User: The target is a DUF6894 domain-containing protein from Alphaproteobacteria.

Target sequence: MPLYFYRITYGEGAPPWPHEGVELADDEAAWVEATTSCGEMLRDLDGALKAGPEWRMEVTRESGEVVYRLTFLAEVFTT

Starting binder: DPNLIPFHLVSAAKRREVLRAGRKRFEEVVEEGRRRGLSVEEVQEELERAVKEVLIENGVSADPRSALRLAASAAIALYDYANQ

Predicted starting complex, target first:
Amino acid sequence: MPLYFYRITYGEGAPPWPHEGVELADDEAAWVEATTSCGEMLRDLDGALKAGPEWRMEVTRESGEVVYRLTFLAEVFTT
Amino acid sequence: DPNLIPFHLVSAAKRREVLRAGRKRFEEVVEEGRRRGLSVEEVQEELERAVKEVLIENGVSADPRSALRLAASAAIALYDYANQ
């Protein structure tokens, strides 16, 4: 099965996470895994997510080719 | 190993419990890192270990796919540490 790498970053100054490869059937499986992981993370936070820092997940093939990038950005507007 | 179940195969309620347990554990890792003056890299290593420990403690296998499910919240804890 193809090996996909997921790289998560959150804001600036923190190193990317994680580096382990995940064996998945194809690009569609990799997409489902990425979106499901993001959805569960957001649900688990119960509103504790900080606005401002960009949360990003990049999915790459073993070659290093980026096939998906998911970005979540919450902005607050204050006066 | 044969008694551990991949994250995507446990019940939805169990997945939420495991994710909550992970968040609590990651907060503890961050607090300990602050007390010990650990580098960001050292805290990241501790968080990587904690992901697998939380999974196993809750009857979930620590395979890379299951570990990814906790990685999202672990990355938030790492960000908090790096920006404190």

Expert: Every structure and outcome here is computed, not measured.

User: The first round changes the binder's P to F at position 64, L to H at 68 and I to K at 76. Is stronger binding predicted?

Expert: No, it appears far weaker, and no reliable bound arrangement emerges. Originally, binder L68 rests against target Y6, and I76 against target Y10 and L45. A charge in that greasy patch may be costly, though any replacement could be responsible.

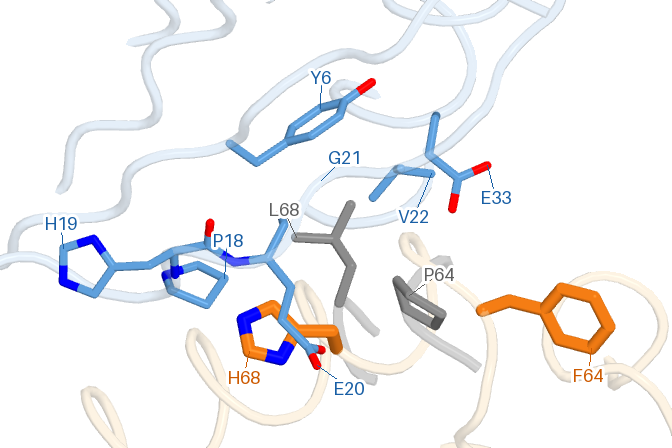
P to F at 64 and L to H at 68 are overlaid on the earlier pose near target Y6 and E20, with old side chains gray, new ones orange and target residues blue. The close-ups each come from a single predicted structure, whose polar contacts are dashed; the text follows the consensus of the predictions, so the two can differ.

User: How would A to E at position 67 and L to I at 78 change engagement?

Expert: Predicted engagement weakens greatly, again leaving the pose uncertain. Binder L78 originally touches target P15, and A67 grazes target E20, so a glutamate there might be repelled.

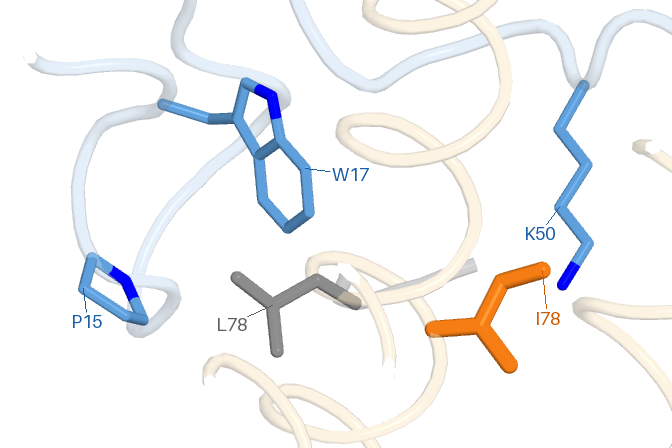
L to I at 78 is overlaid on the earlier pose near target P15 and W17.

User: Which direction does binding move with R to K at position 15 and N to K at 83?

Expert: It stays about flat in the prediction, so the baseline stands. Binder K15 preserves the salt bridge to target E40. Position 83 loses its hydrogen bond to the target's E12 backbone, which seems dispensable.

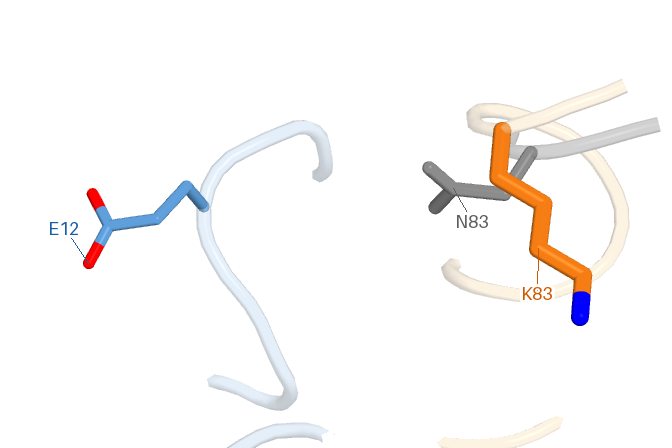
N to K at 83 appears with target E12.

User: Will the target be bound less tightly after L to M at position 19, L to Q at 68 and A to S at 71?

Expert: No, more tightly, by prediction, and this becomes the baseline. Binder Q68 keeps target Y6 and adds a hydrogen bond to target S37, while binder R69 loses its own. Position 19 trades target E40 for M41, and 71 stays against target W17. Glutamine may suit a partly polar site, but its contribution isn't isolated.

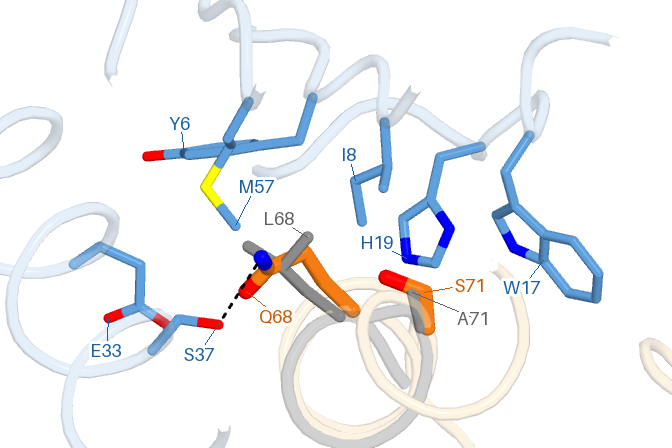
L to Q at 68 and A to S at 71 appear with target Y6, W17 and S37.

User: What is the net effect of R to Q at position 65 and Y to H at 79?

Expert: A predicted loss. Binder position 65 exchanges its salt bridge with target E33 for a hydrogen bond and leaves target L24. Binder H79 retains tyrosine's contacts and adds a hydrogen bond to the target's Y10 backbone, apparently without compensating.

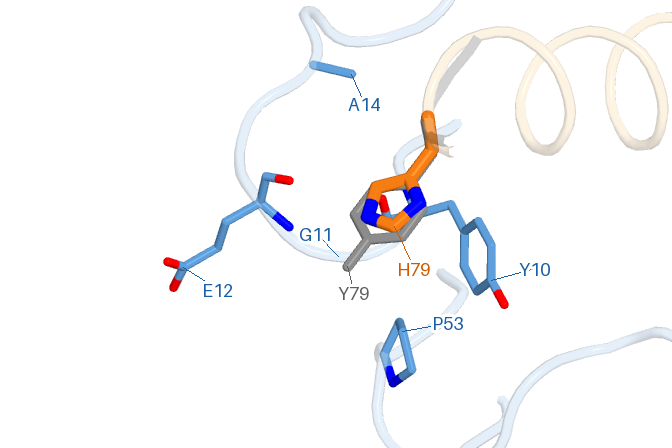
Y to H at 79 appears with target Y10, A14 and P53.

User: How do V to Y at position 40 and P to R at 64 alter the interaction?

Expert: The modelled interaction is diminished. Binder R64 gains a salt bridge to target E33, and Y40 touches target P15 as valine does. However, contacts with target I8 and M41 disappear elsewhere, suggesting the larger side chains disturb the fit.

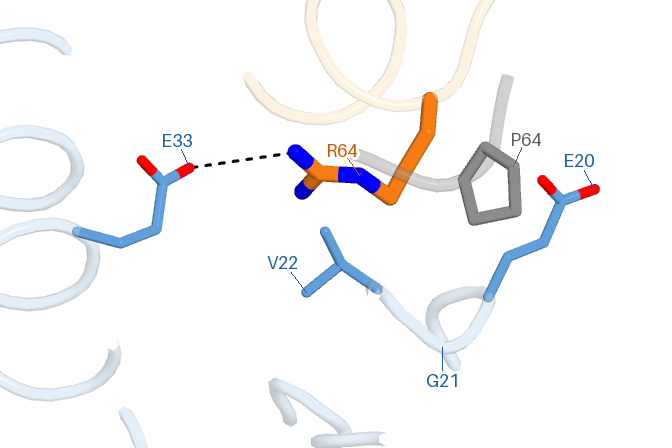
P to R at 64 appears with target E20, V22 and E33.

User: Is stronger binding predicted with R to Q at position 65, A to P at 75 and A to L at 77?

Expert: Yes, and all three enter the baseline. Binder Q65 again hydrogen-bonds to target E33, P75 keeps alanine's contacts with target I8 and W17, and L77 makes no lasting contact. Binder A72 gains a backbone hydrogen bond to target W55, so the third helix may seat better.

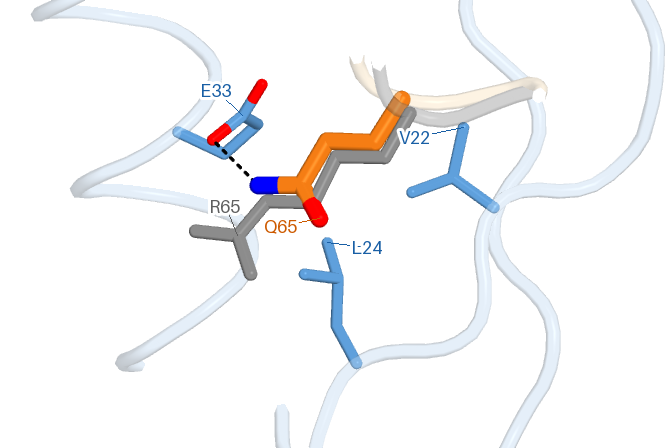
R to Q at 65 appears with target V22, L24 and E33.

User: How would R to Q at position 20 and R to K at 69 change engagement?

Expert: Predicted engagement weakens. Binder position 20 loses a backbone hydrogen bond to target D44. Binder R69 forms salt bridges with both target E33 and E40, whereas lysine keeps only the E33 bridge. Arginine's broader charged group may span the two acids better.

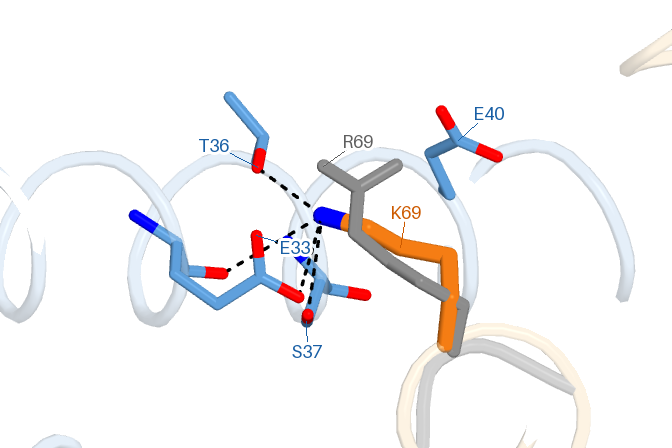
R to K at 69 appears with target E33, T36, S37 and E40.

User: Which direction does binding move with Q to L at position 44, P to F at 75 and Y to F at 79?

Expert: Sharply downward, as modelled. Binder L44 keeps target W17 and P18, and F75 additionally reaches target T9 and Y10. But position 79 trades target P53 for A14, and the backbone bond to target W55 disappears. Bulk at 75 may displace the helix.

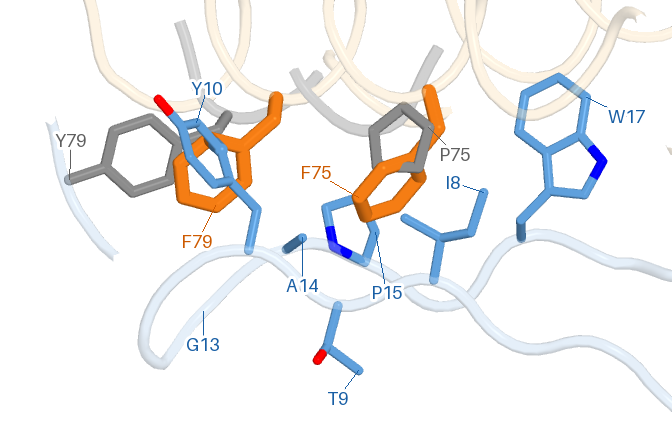
Y to F at 79 and P to F at 75 appear with target I8, Y10 and W17.

User: Will the target be bound less tightly after R to N at position 23 and K to H at 52?

Expert: Yes, less tightly in the prediction. Binder R23 holds target D44 by a salt bridge and a hydrogen bond to its backbone, and short, neutral asparagine makes neither. Binder K52 only brushes target E20 before its replacement, so position 23 is the likelier cause.

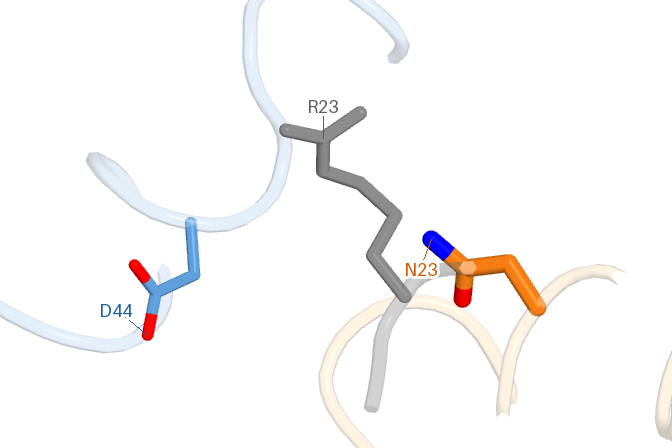
R to N at 23 appears with target D44.

User: What is the net effect of D to S at position 1 and Y to H at 79?

Expert: A predicted gain, giving a new baseline. Binder position 1 stays clear of the target, and H79 touches target Y10 and P53 just as tyrosine does, so contacts don't explain it. Both H79 and Q65 now belong to the baseline despite losing as a pair earlier, suggesting context matters.

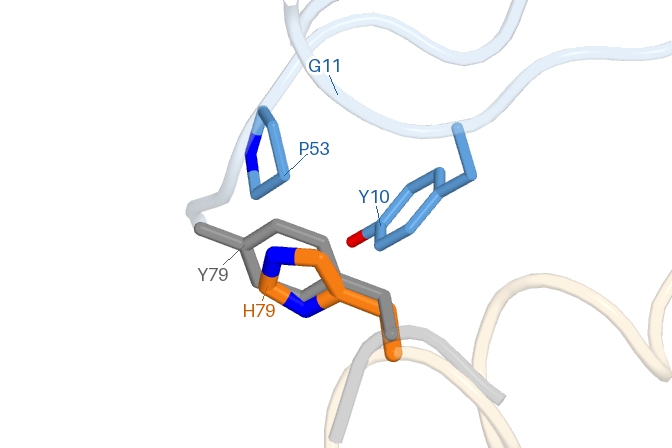
Y to H at 79 appears with target Y10 and P53.

User: How do R to K at position 15, S to V at 71 and A to W at 72 alter the interaction?

Expert: The predicted interaction is greatly diminished. Binder K15 keeps target E40, and V71 keeps target W17. Binder W72 spreads across target S37, C38, M41, W55 and M57, but lacks alanine's backbone bond to W55. It may be too large for this spot.

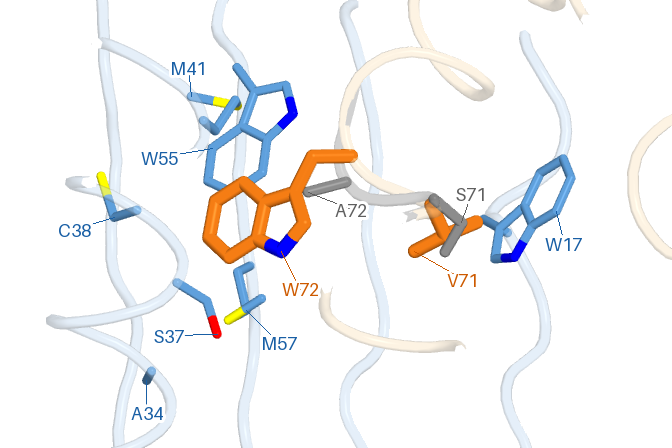
A to W at 72 and S to V at 71 appear with target W17, M41 and W55.

User: Is stronger binding predicted with P to Q at position 75, L to I at 78 and H to F at 79?

Expert: No, it appears much weaker. Binder Q75 puts a polar group against hydrophobic target I8 and W17, position 78 loses W17, and F79 again trades target P53 for A14. Any of these could contribute.

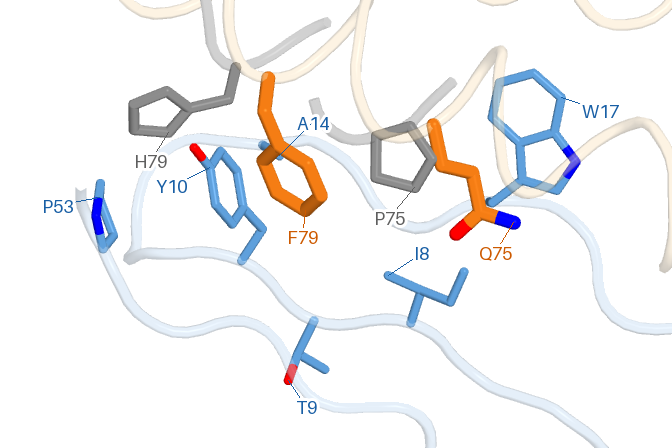
H to F at 79 and P to Q at 75 appear with target I8, Y10, W17 and P53.

User: How would L to Y at position 47 and R to Q at 69 change engagement?

Expert: Modelled engagement weakens greatly. Binder Y47 still touches target W17, but neutral Q69 gives up both salt bridges, retaining only target E33 through contact and a hydrogen bond. Binder R23 also loses its bridge to target D44. Lost charge pairing plausibly matters.

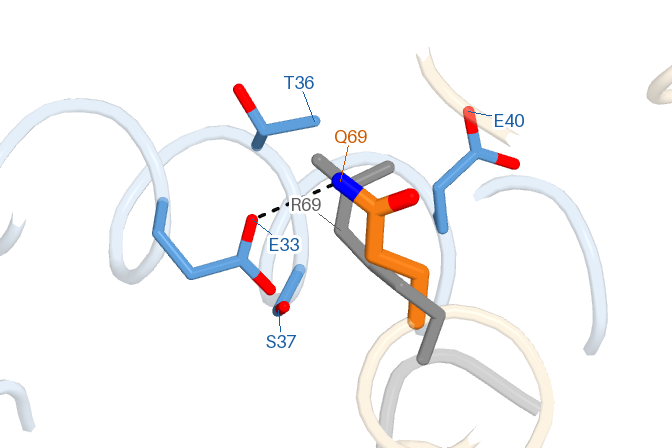
R to Q at 69 appears with target E33 and E40.

User: Which direction does binding move with L to Q at position 47 and A to T at 74?

Expert: Steeply downward in the prediction. Binder L47 and A74 both lie against target W17, and neither replacement does. That large ring probably prefers nonpolar neighbours here.

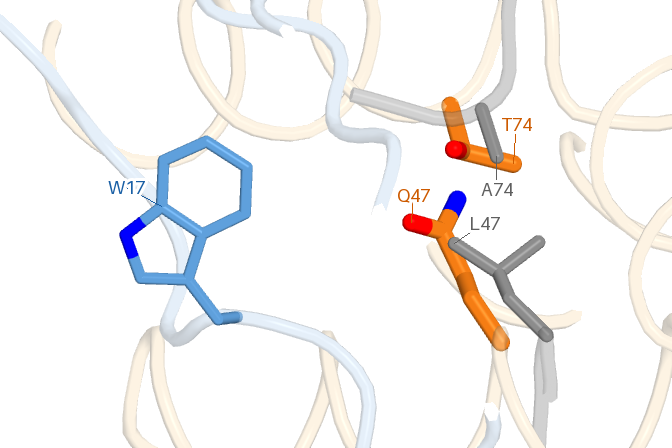
L to Q at 47 and A to T at 74 appear with target W17.

User: Will the target be bound less tightly after Q to M at position 44 and I to F at 76?

Expert: Yes, less tightly, as computed. Binder M44 adds target P15 to W17 and P18, while F76 adds target M41, L45 and L49 to Y10 and W55. Binder S73 loses target M41, but the contacts don't clearly explain the decline.

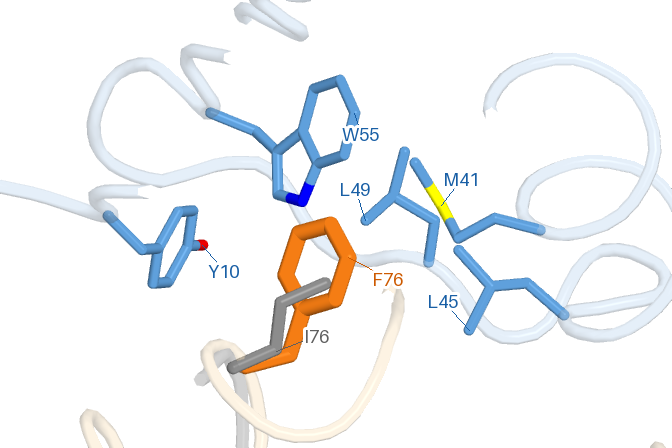
I to F at 76 appears with target Y10, M41, L45, L49 and W55.

User: What is the net effect of L to M at position 47, E to F at 48 and P to A at 75?

Expert: A large predicted loss. Binder M47 and F48 keep target W17, with F48 also reaching target E20. Binder A75 loses W17 and only skims target I8, so proline may fill this space better, although the replacements can't be separated.

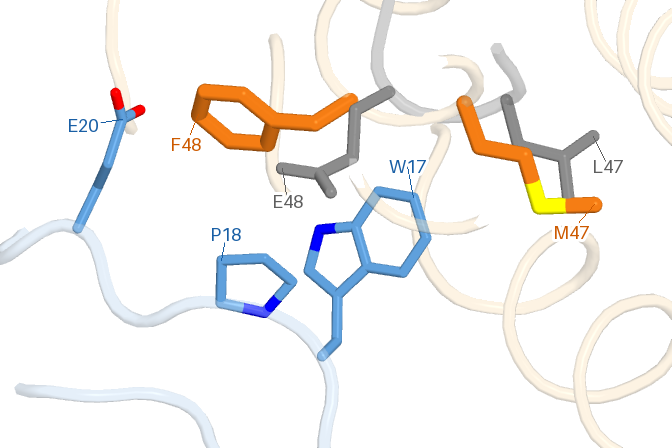
E to F at 48 and L to M at 47 appear with target W17, P18 and E20.

User: Which design is best overall?

Expert: The baseline from round eleven, which also carries the replacements from rounds four and seven. It is predicted to bind far better than the start, with a confidently modelled interface.

Final binder: SPNLIPFHLVSAAKRREVMRAGRKRFEEVVEEGRRRGLSVEEVQEELERAVKEVLIENGVSADPQSAQRLSASAPILLHDYANQ

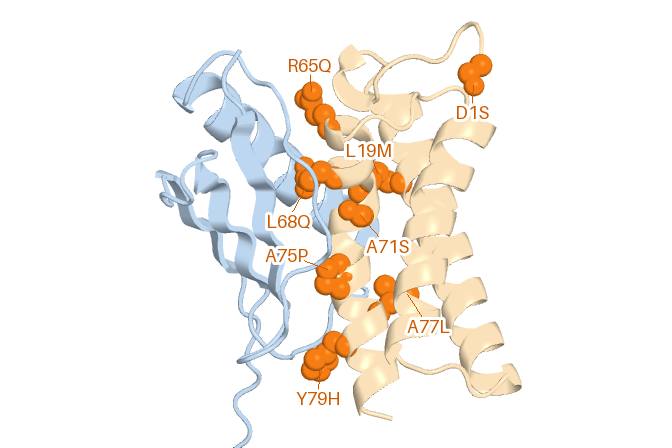
The final complex shows the target in pale blue, the binder in pale orange and changed side chains as orange spheres.

User: What does this target want from a binder?

Expert: The predictions favor a close fit around target W17, built from binder L47, S71, A74, P75 and L78, with Q44 and E48 alongside. They favor small A72 against target M41 and W55, I76 against target Y10 and W55, and H79 against target Y10 and P53.

On the acidic side, they favor binder R69 bridging target E33 and E40, R23 pairing with target D44, and a positive charge at 15 for target E40. Binder Q65 and Q68 supply hydrogen bonds to target E33 and S37.

They disfavor variants that remove R23 or R69, put polar groups at 47 and 74, or put bulky aromatics at 72, 75 or 76, even when contacts multiply. Since replacements always come in groups, these single-position preferences remain inferences.